# Side-chain recognition between a minibinder and AP complex subunit sigma

The target is AP complex subunit sigma from Mesangiospermae.

Target sequence: MIKAVLVLNTEGKPRLAKFYQFQSVEKQHEAIRNVFSVLCCRPEHVSNFVDAESFFGPDSRLVYKHFATLYFMFIFDSSENELAMLDLIQVFVETLDKCFRNVCELDIVFNYSKMHTILDEIILGGQVLETSSNEVMKAIEEISRLESASNAINLVPKSVSGWRSR

Starting minibinder: GFEEEYRIIMDALENDDDELEVMLHFDQFADAYLEEKRRLRREGDFKNLRKAKRKYKRAHRRLIRFLLSQ

Computed backbone of the complex, before any changes:
């Protein structure tokens, strides 16, 4: 099971955080600060796999990837394969890159609803739904099309189209 | 639910809470918003769907203003 997805900037501040297991904001805050303190000093040549039990409790592992100005992290239990989780980070990043050419932290913040929609097409309730960025994109485009059709039925002003956004 | 998460994030933004905690609350709110949006569409409750969208836009605009002031 995937326990959490985190996107942190270079200052360790979350730009996206989804917890699939209940955690208080206080515990989430503590875990994020502690994880960042380890990651910010980590050399580039070391493994992207971290034992996360001290941060997220028993049977917790973390994989991360540094992309542009952001750290992408998946926290998961032993039922998940570590290399498959690293590949899933790549699927997420590729999907974002297809949506926001050279994704940056402002793209995430300005489009939070879309970020959560993308995550829900990849992971639902901590379970992997899709491992292909092309299939994720097809699902996202279908959702966007259905939203545009719904808005037209609700008498959206003439000449207005939600073609590019929700 | 959605209304509770809305109150929590709006209070956090108004009280100038720590940026990390504000971001964590907003992620919980965004998740609750997607669930509420799906529910209201399934029920055909377009009046409350429009209200939920307005609340999301208001909270999101305040989040952007908060982050730019940090």
């Amino acid at each position: 099971m995937i326990k959490a997805v985190l996107v942190l900037n270079t200052e360790g501040k979350p730009r996206l955080a989804k917890f699939y297991q209940f955690q208080s904001v206080e515990k989430q805050h503590e875990a994020i600060r502690n994880v960042f303190s380890v990651l910010c000093c980590r050399p580039e040549h070391v493994s992207n796999f971290v034992d996360a039990e001290s941060f997220f409790g028993p049977d917790s592992r973390l994989v991360y990837k540094h992309f542009a100005t952001l750290y992408f992290m998946f926290i998961f239990d032993s039922s998940e394969n570590e290399l498959a989780m690293l590949d899933l980070i790549q699927v997420f990043v590729e999907t974002l890159d297809k949506c926001f050419r050279n994704v940056c932290e402002l793209d995430i913040v300005f489009n939070y609803s879309k970020m959560h929609t993308i995550l829900d097409e990849i992971i639902l309730g901590g379970q992997v739904l899709e491992t292909s960025s092309n299939e994720v994109m097809k699902a996202i485009e279908e959702i966007s099309r259905l939203e545009s059709a719904s808005n037209a039925i609700n008498l959206v002003p003439k000449s207005v189209s939600g073609w590019r956004s929700r | 639910g959605f209304e509770e998460e809305y109150r929590i994030i709006m209070d956090a933004l108004e009280n100038d809470d720590d940026e990390l905690e504000v971001m964590l609350h907003f992620d919980q709110f965004a998740d609750a918003y997607l669930e509420e949006k799906r529910r209201l569409r399934r029920e055909g409750d377009f009046k409350n769907l429009r209200k939920a969208k307005r609340k999301y836009k208001r909270a999101h605009r305040r989040l952007i203003r908060f982050l730019l002031s940090q």

All structures and binding effects described here come from computation, not from measurement.

## Step 1: I64Y

Owing to I64Y, the complex is predicted to weaken greatly relative to the starting design, which is the first template. Binder Ile64, in helix 3, rests against target Val109 and Phe110, whereas the tyrosine variant cannot be placed reliably on the target. This nonpolar patch probably suits a compact aliphatic group better than a long, hydroxyl-bearing ring. Ile64 stays.

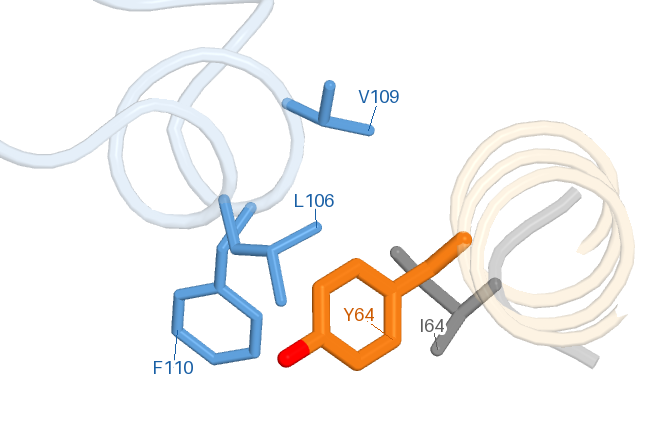
I64Y beside target Leu106, Val109 and Phe110, with the old side chain in gray, the new one in orange and target residues in blue. The close-ups each come from a single predicted structure, whose polar contacts are dashed; the text goes by what most predictions agree on, which may be fewer bonds.

## Step 2: M23F

For M23F, the prediction is weaker binding than the template's. Binder Met23, in helix 2, lies against target Pro14, Arg15 and Tyr112. Phenylalanine keeps these partners and adds Leu16, but binder Asp27 loses its packing against target Leu16 and His116 and its hydrogen bond to the Ala17 backbone. The rigid ring may fit only at the expense of the next helical turn. Met23 is retained.

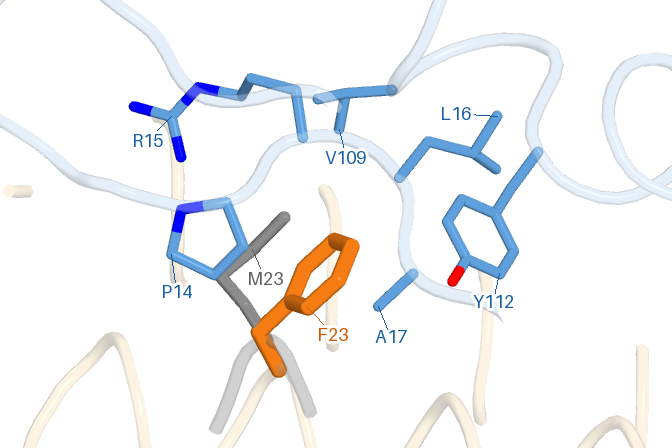
M23F among target Pro14, Arg15, Leu16 and Tyr112.

## Step 3: L24V

Against the target, L24V makes for a far worse predicted binder. Leu24, in binder helix 2, nestles among target Pro14, Val25, Gln28, His29 and Ile32. With valine, no dependable binding arrangement emerges. Shorter and branched close to the backbone, valine probably cannot fill the same hollow, and the template keeps leucine.

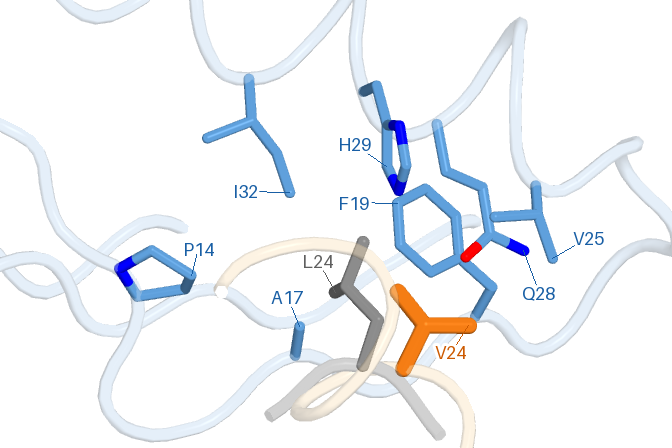
L24V with target Pro14, Val25, Gln28, His29 and Ile32.

## Step 4: L24H

Predicted binding under L24H is roughly preserved. Histidine holds none of leucine's contacts steadily, and the binder shifts on the target. Binder Asp18 now packs against and hydrogen-bonds to target His29 in place of binder Glu21, while binder Glu19 moves its packing from target Lys13 to Pro14. These new contacts may offset the loss, so the even result need not mean that histidine fits the leucine site. The template is unchanged.

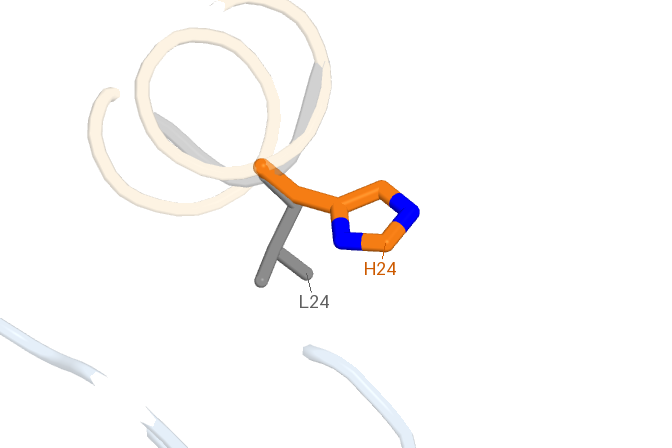
L24H, with the old binder laid onto the new pose and no target residue near enough to be drawn.

## Step 5: L34T

Owing to L34T, the modelled complex weakens. Binder Leu34, farther along helix 2, leans on target His116, while threonine only grazes target Asp120. The likely cost is the lost nonpolar cover over the histidine ring, perhaps compounded by threonine's poorer fit to a helix. Leu34 stays.

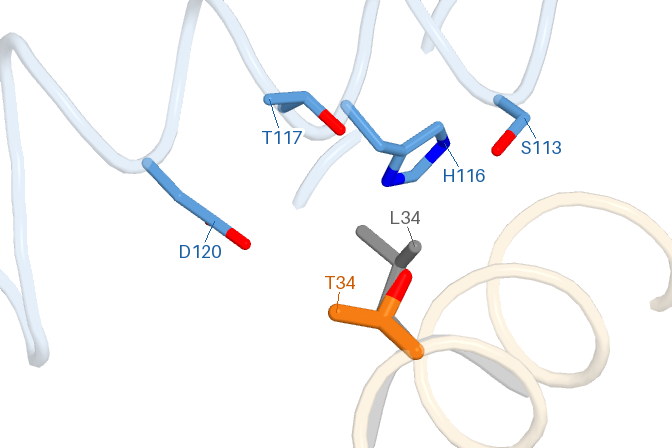
L34T near target Ser113, His116, Thr117 and Asp120.

## Step 6: A30E

With A30E, computed binding falls far below the template's. Binder Ala30, in helix 2, sits against target His116. Glutamate instead contacts and hydrogen-bonds to target Ser113, and the binder is displaced. Binder Leu20 gains target Gln28 and Ile32, and binder Arg41 bonds to target Ser150, but binder Glu21 and Leu24 lose target His29 and Gln28, respectively. A long, charged side chain seems to need more room than this spot offers. Ala30 is kept.

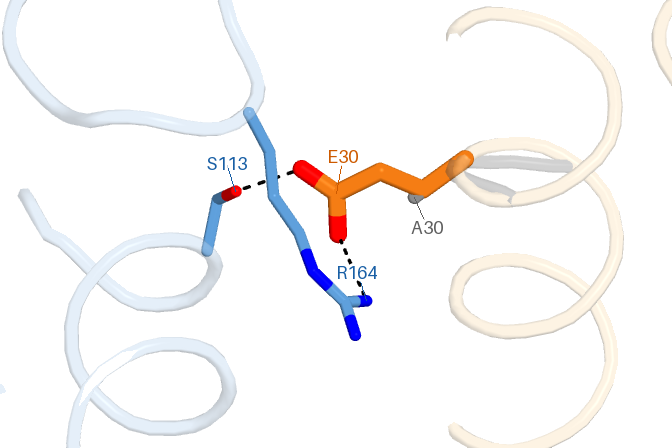
A30E near target Ser113 and Arg164, with the old binder laid onto the new pose.

## Step 7: L20A

L20A makes for a better predicted binder. Leu20, early in binder helix 2, touches target Pro14 and His29, and so does alanine, so the contacts do not explain the gain. Possibly a methyl group lets the helix settle with less crowding. The L20A variant becomes the template.

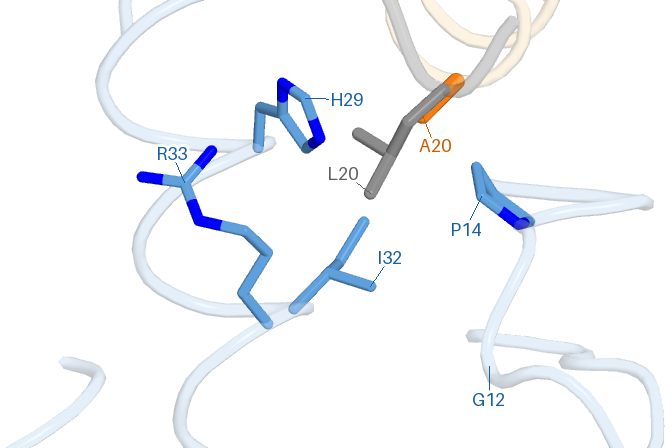
L20A with target Pro14, His29, Ile32 and Arg33.

## Step 8: F26V

Binding under F26V is predicted to be severely impaired. Binder Phe26, in helix 2, meets target Tyr112, and the valine variant yields no trustworthy bound structure. Aromatic rings can share a broad surface that valine probably lacks the reach to reproduce. Phe26 remains.

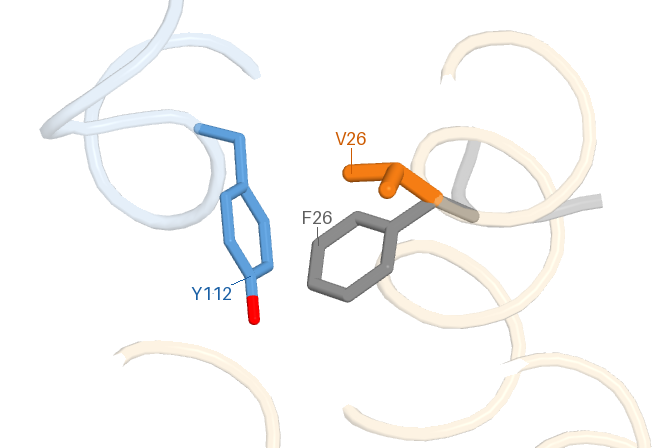
F26V beside target Tyr112.

## Step 9: L49S

Owing to L49S, the complex is expected to weaken sharply. Binder Leu49, in helix 3, only brushes target Ser150, yet serine leaves the binder's placement uncertain. So slight a contact does not account for the loss. Leucine may instead support the binder's own fold in a way a small polar residue cannot. Leu49 stays.

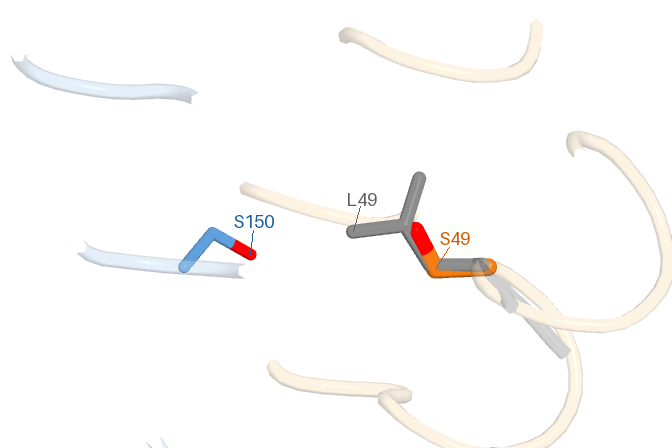
L49S near target Ser150, with the variant laid onto the earlier design's pose.

## Step 10: A30R

For A30R, the prediction is much weaker binding than the template's. In this template, binder Ala30 touches target Tyr112 and His116. Arginine lies against target Ser113 and His116 and hydrogen-bonds to the serine's side chain and backbone. Meanwhile, target His116 loses its packing with binder Asp27 and its hydrogen bond with binder Asp31. Since glutamate also fares badly here, bulk is a likelier cause than the sign of the charge. Alanine is retained.

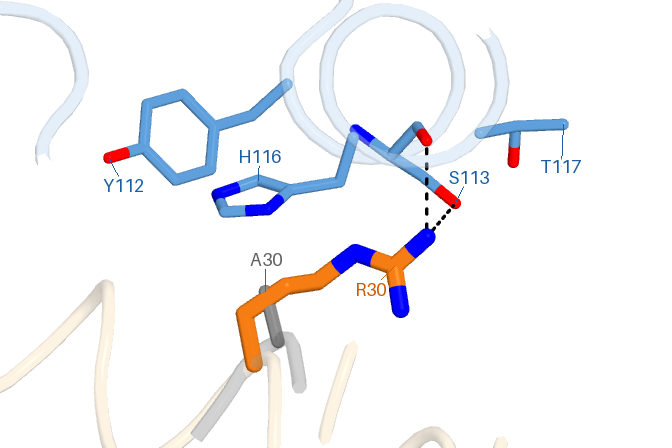
A30R with target Tyr112, Ser113, His116 and Thr117.

## Step 11: D27A

Against the target, D27A makes for a better binder in the prediction. Binder Asp27, in the middle of helix 2, contacts target Leu16, Ala17, Tyr112 and His116, hydrogen-bonding to the last two and to the Ala17 backbone. Alanine keeps only the packing against Ala17. Binder Gln28 gains a hydrogen bond to the target's Gln23 backbone, and binder Asp31 no longer sits close to the like-charged target Asp120, although binder Ala30 parts from target His116.

Stripping water from a carboxylate may cost more here than its hydrogen bonds repay, and the eased repulsion may also help. The template now carries L20A/D27A.

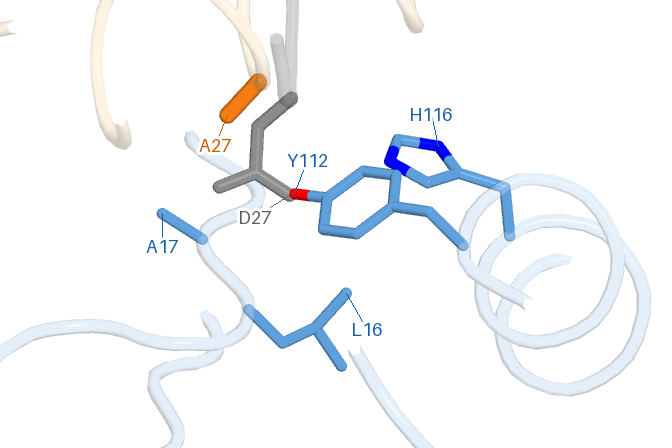
D27A among target Leu16, Ala17, Tyr112 and His116.

## Step 12: A20T

Modelled binding under A20T is essentially preserved. Threonine touches target Pro14 and His29 just as alanine does. Binder Met23 loses target Tyr112, and binder Gln28 loses its bond to target Gln23, with no clear penalty. Position 20 appears to accept either small residue more readily than leucine. The template keeps alanine.

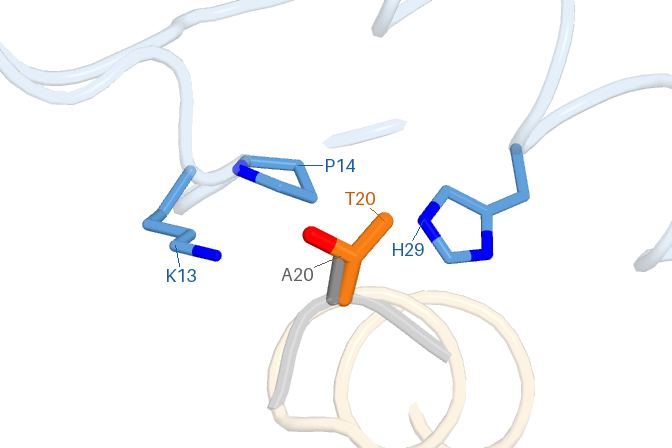
A20T beside target Lys13, Pro14 and His29.

## Step 13: L24S

Owing to L24S, the predicted complex weakens greatly. Of leucine's target partners, serine retains only His29, to which it hydrogen-bonds. Binder Ala20 loses that histidine, and binder Glu21 loses both its bond to it and its packing against target Val25. Together with valine and histidine, serine suggests that giving up leucine's packing is costly unless a rearranged interface compensates. Leu24 stays.

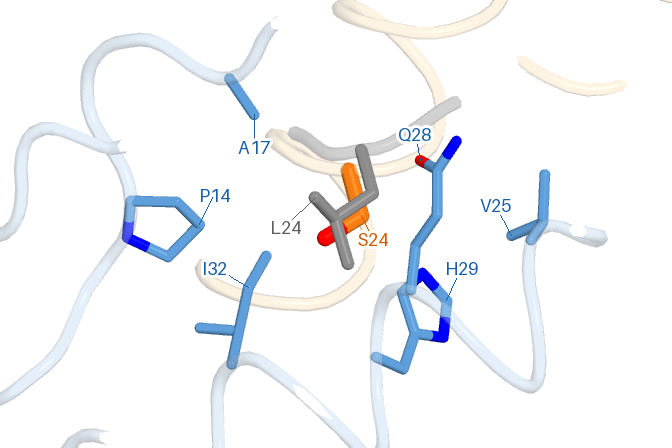
L24S with target Pro14, Val25, Gln28, His29 and Ile32.

## Step 14: K57G

With K57G, computed binding is about level with the template's. Neither lysine nor glycine at this position in binder helix 3 makes lasting contact with the target, which probably explains the tolerance. The bond from binder Gln28 to target Gln23 again disappears without evident cost. The mutation is not carried forward.

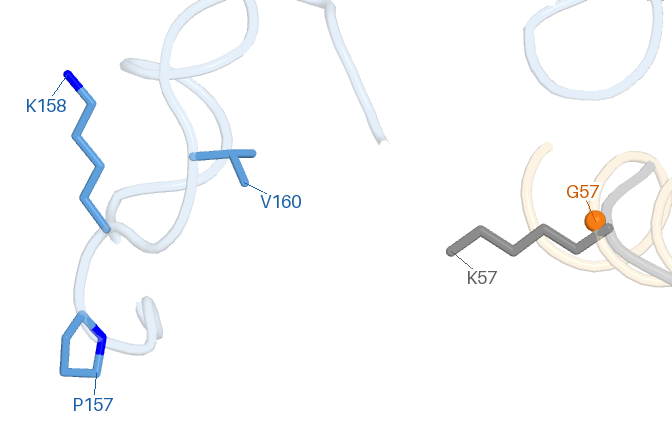
K57G near target Pro157, Lys158 and Val160.

## Step 15: E21I

E21I makes for a binder of much the same predicted strength. Binder Glu21, in helix 2, lies against target Val25 and His29 and hydrogen-bonds to the histidine. Isoleucine keeps the packing without that bond, and binder Gln28 lets go of target Gln23. Nonpolar contact seems an adequate substitute at this position. Glu21 remains in the template.

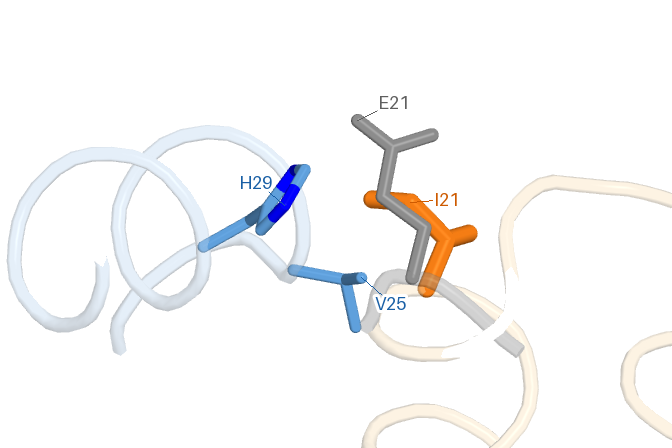
E21I beside target Val25 and His29.

## Step 16: M23S

Predicted binding under M23S is impaired. Serine touches target Pro14 and hydrogen-bonds to its backbone, but gives up methionine's contacts with target Arg15 and Tyr112. Binder Gln28 and Ile64 also lose target Gln23 and Val109, respectively. With phenylalanine unfavorable too, the site appears to prefer a side chain that is both long and flexible. Met23 is kept.

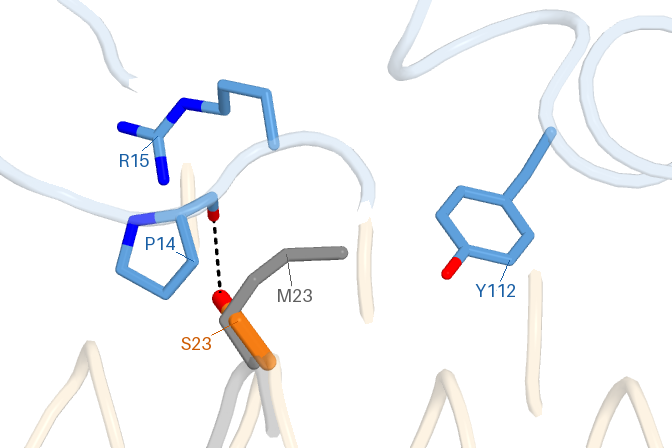
M23S with target Pro14, Arg15 and Tyr112.

## Step 17: R50A

With R50A, the complex is predicted to hold about as before. Binder Arg50, in helix 3, has no persistent target partner, and neither does alanine, so the long, charged side chain appears to add little to recognition. The template is unchanged.

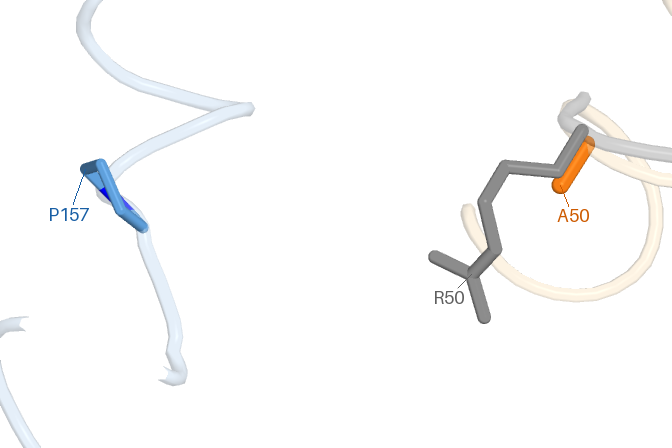
R50A near target Pro157.

## The resulting design

The best design in the series carries L20A/D27A and is predicted to bind far better than the start.

Final sequence: GFEEEYRIIMDALENDDDEAEVMLHFAQFADAYLEEKRRLRREGDFKNLRKAKRKYKRAHRRLIRFLLSQ

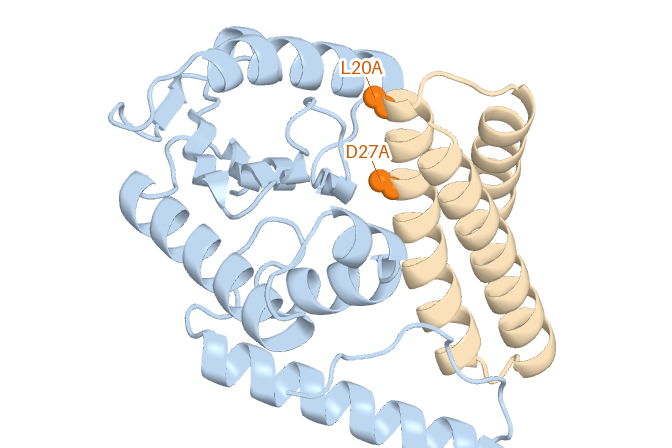
The whole final complex, with the target in pale blue, the binder in pale orange and the side chains changed by L20A/D27A as orange spheres.

## What the target wants from a binder

The predictions favor closely fitted nonpolar side chains along binder helix 2. Leu24 fills the hollow among target Pro14, Val25, Gln28, His29 and Ile32, and flexible Met23 spans target Pro14, Arg15 and Tyr112. Binder Phe26 offers a ring to target Tyr112, and binder Leu34 covers target His116. In helix 3, aliphatic Ile64 suits target Val109 and Phe110, and binder Leu49 is favored despite scant contact.

At binder positions 20, 27 and 30, the predictions favor alanine, with threonine tolerated at 20. Positions 21, 50 and 57 accept the substitutions tried. Modelled salt bridges join binder Glu19, Asp31, Arg38 and Arg41 to target Arg15, Lys18, Asp120 and Glu147, respectively, though no step tests them directly.

The predictions disfavor long, charged residues at binder position 30, the aromatic replacements tried at 23 and 64, and shorter side chains at 23, 24, 26, 34 and 49. They also argue against adding a hydrogen bond at the expense of the surrounding fit.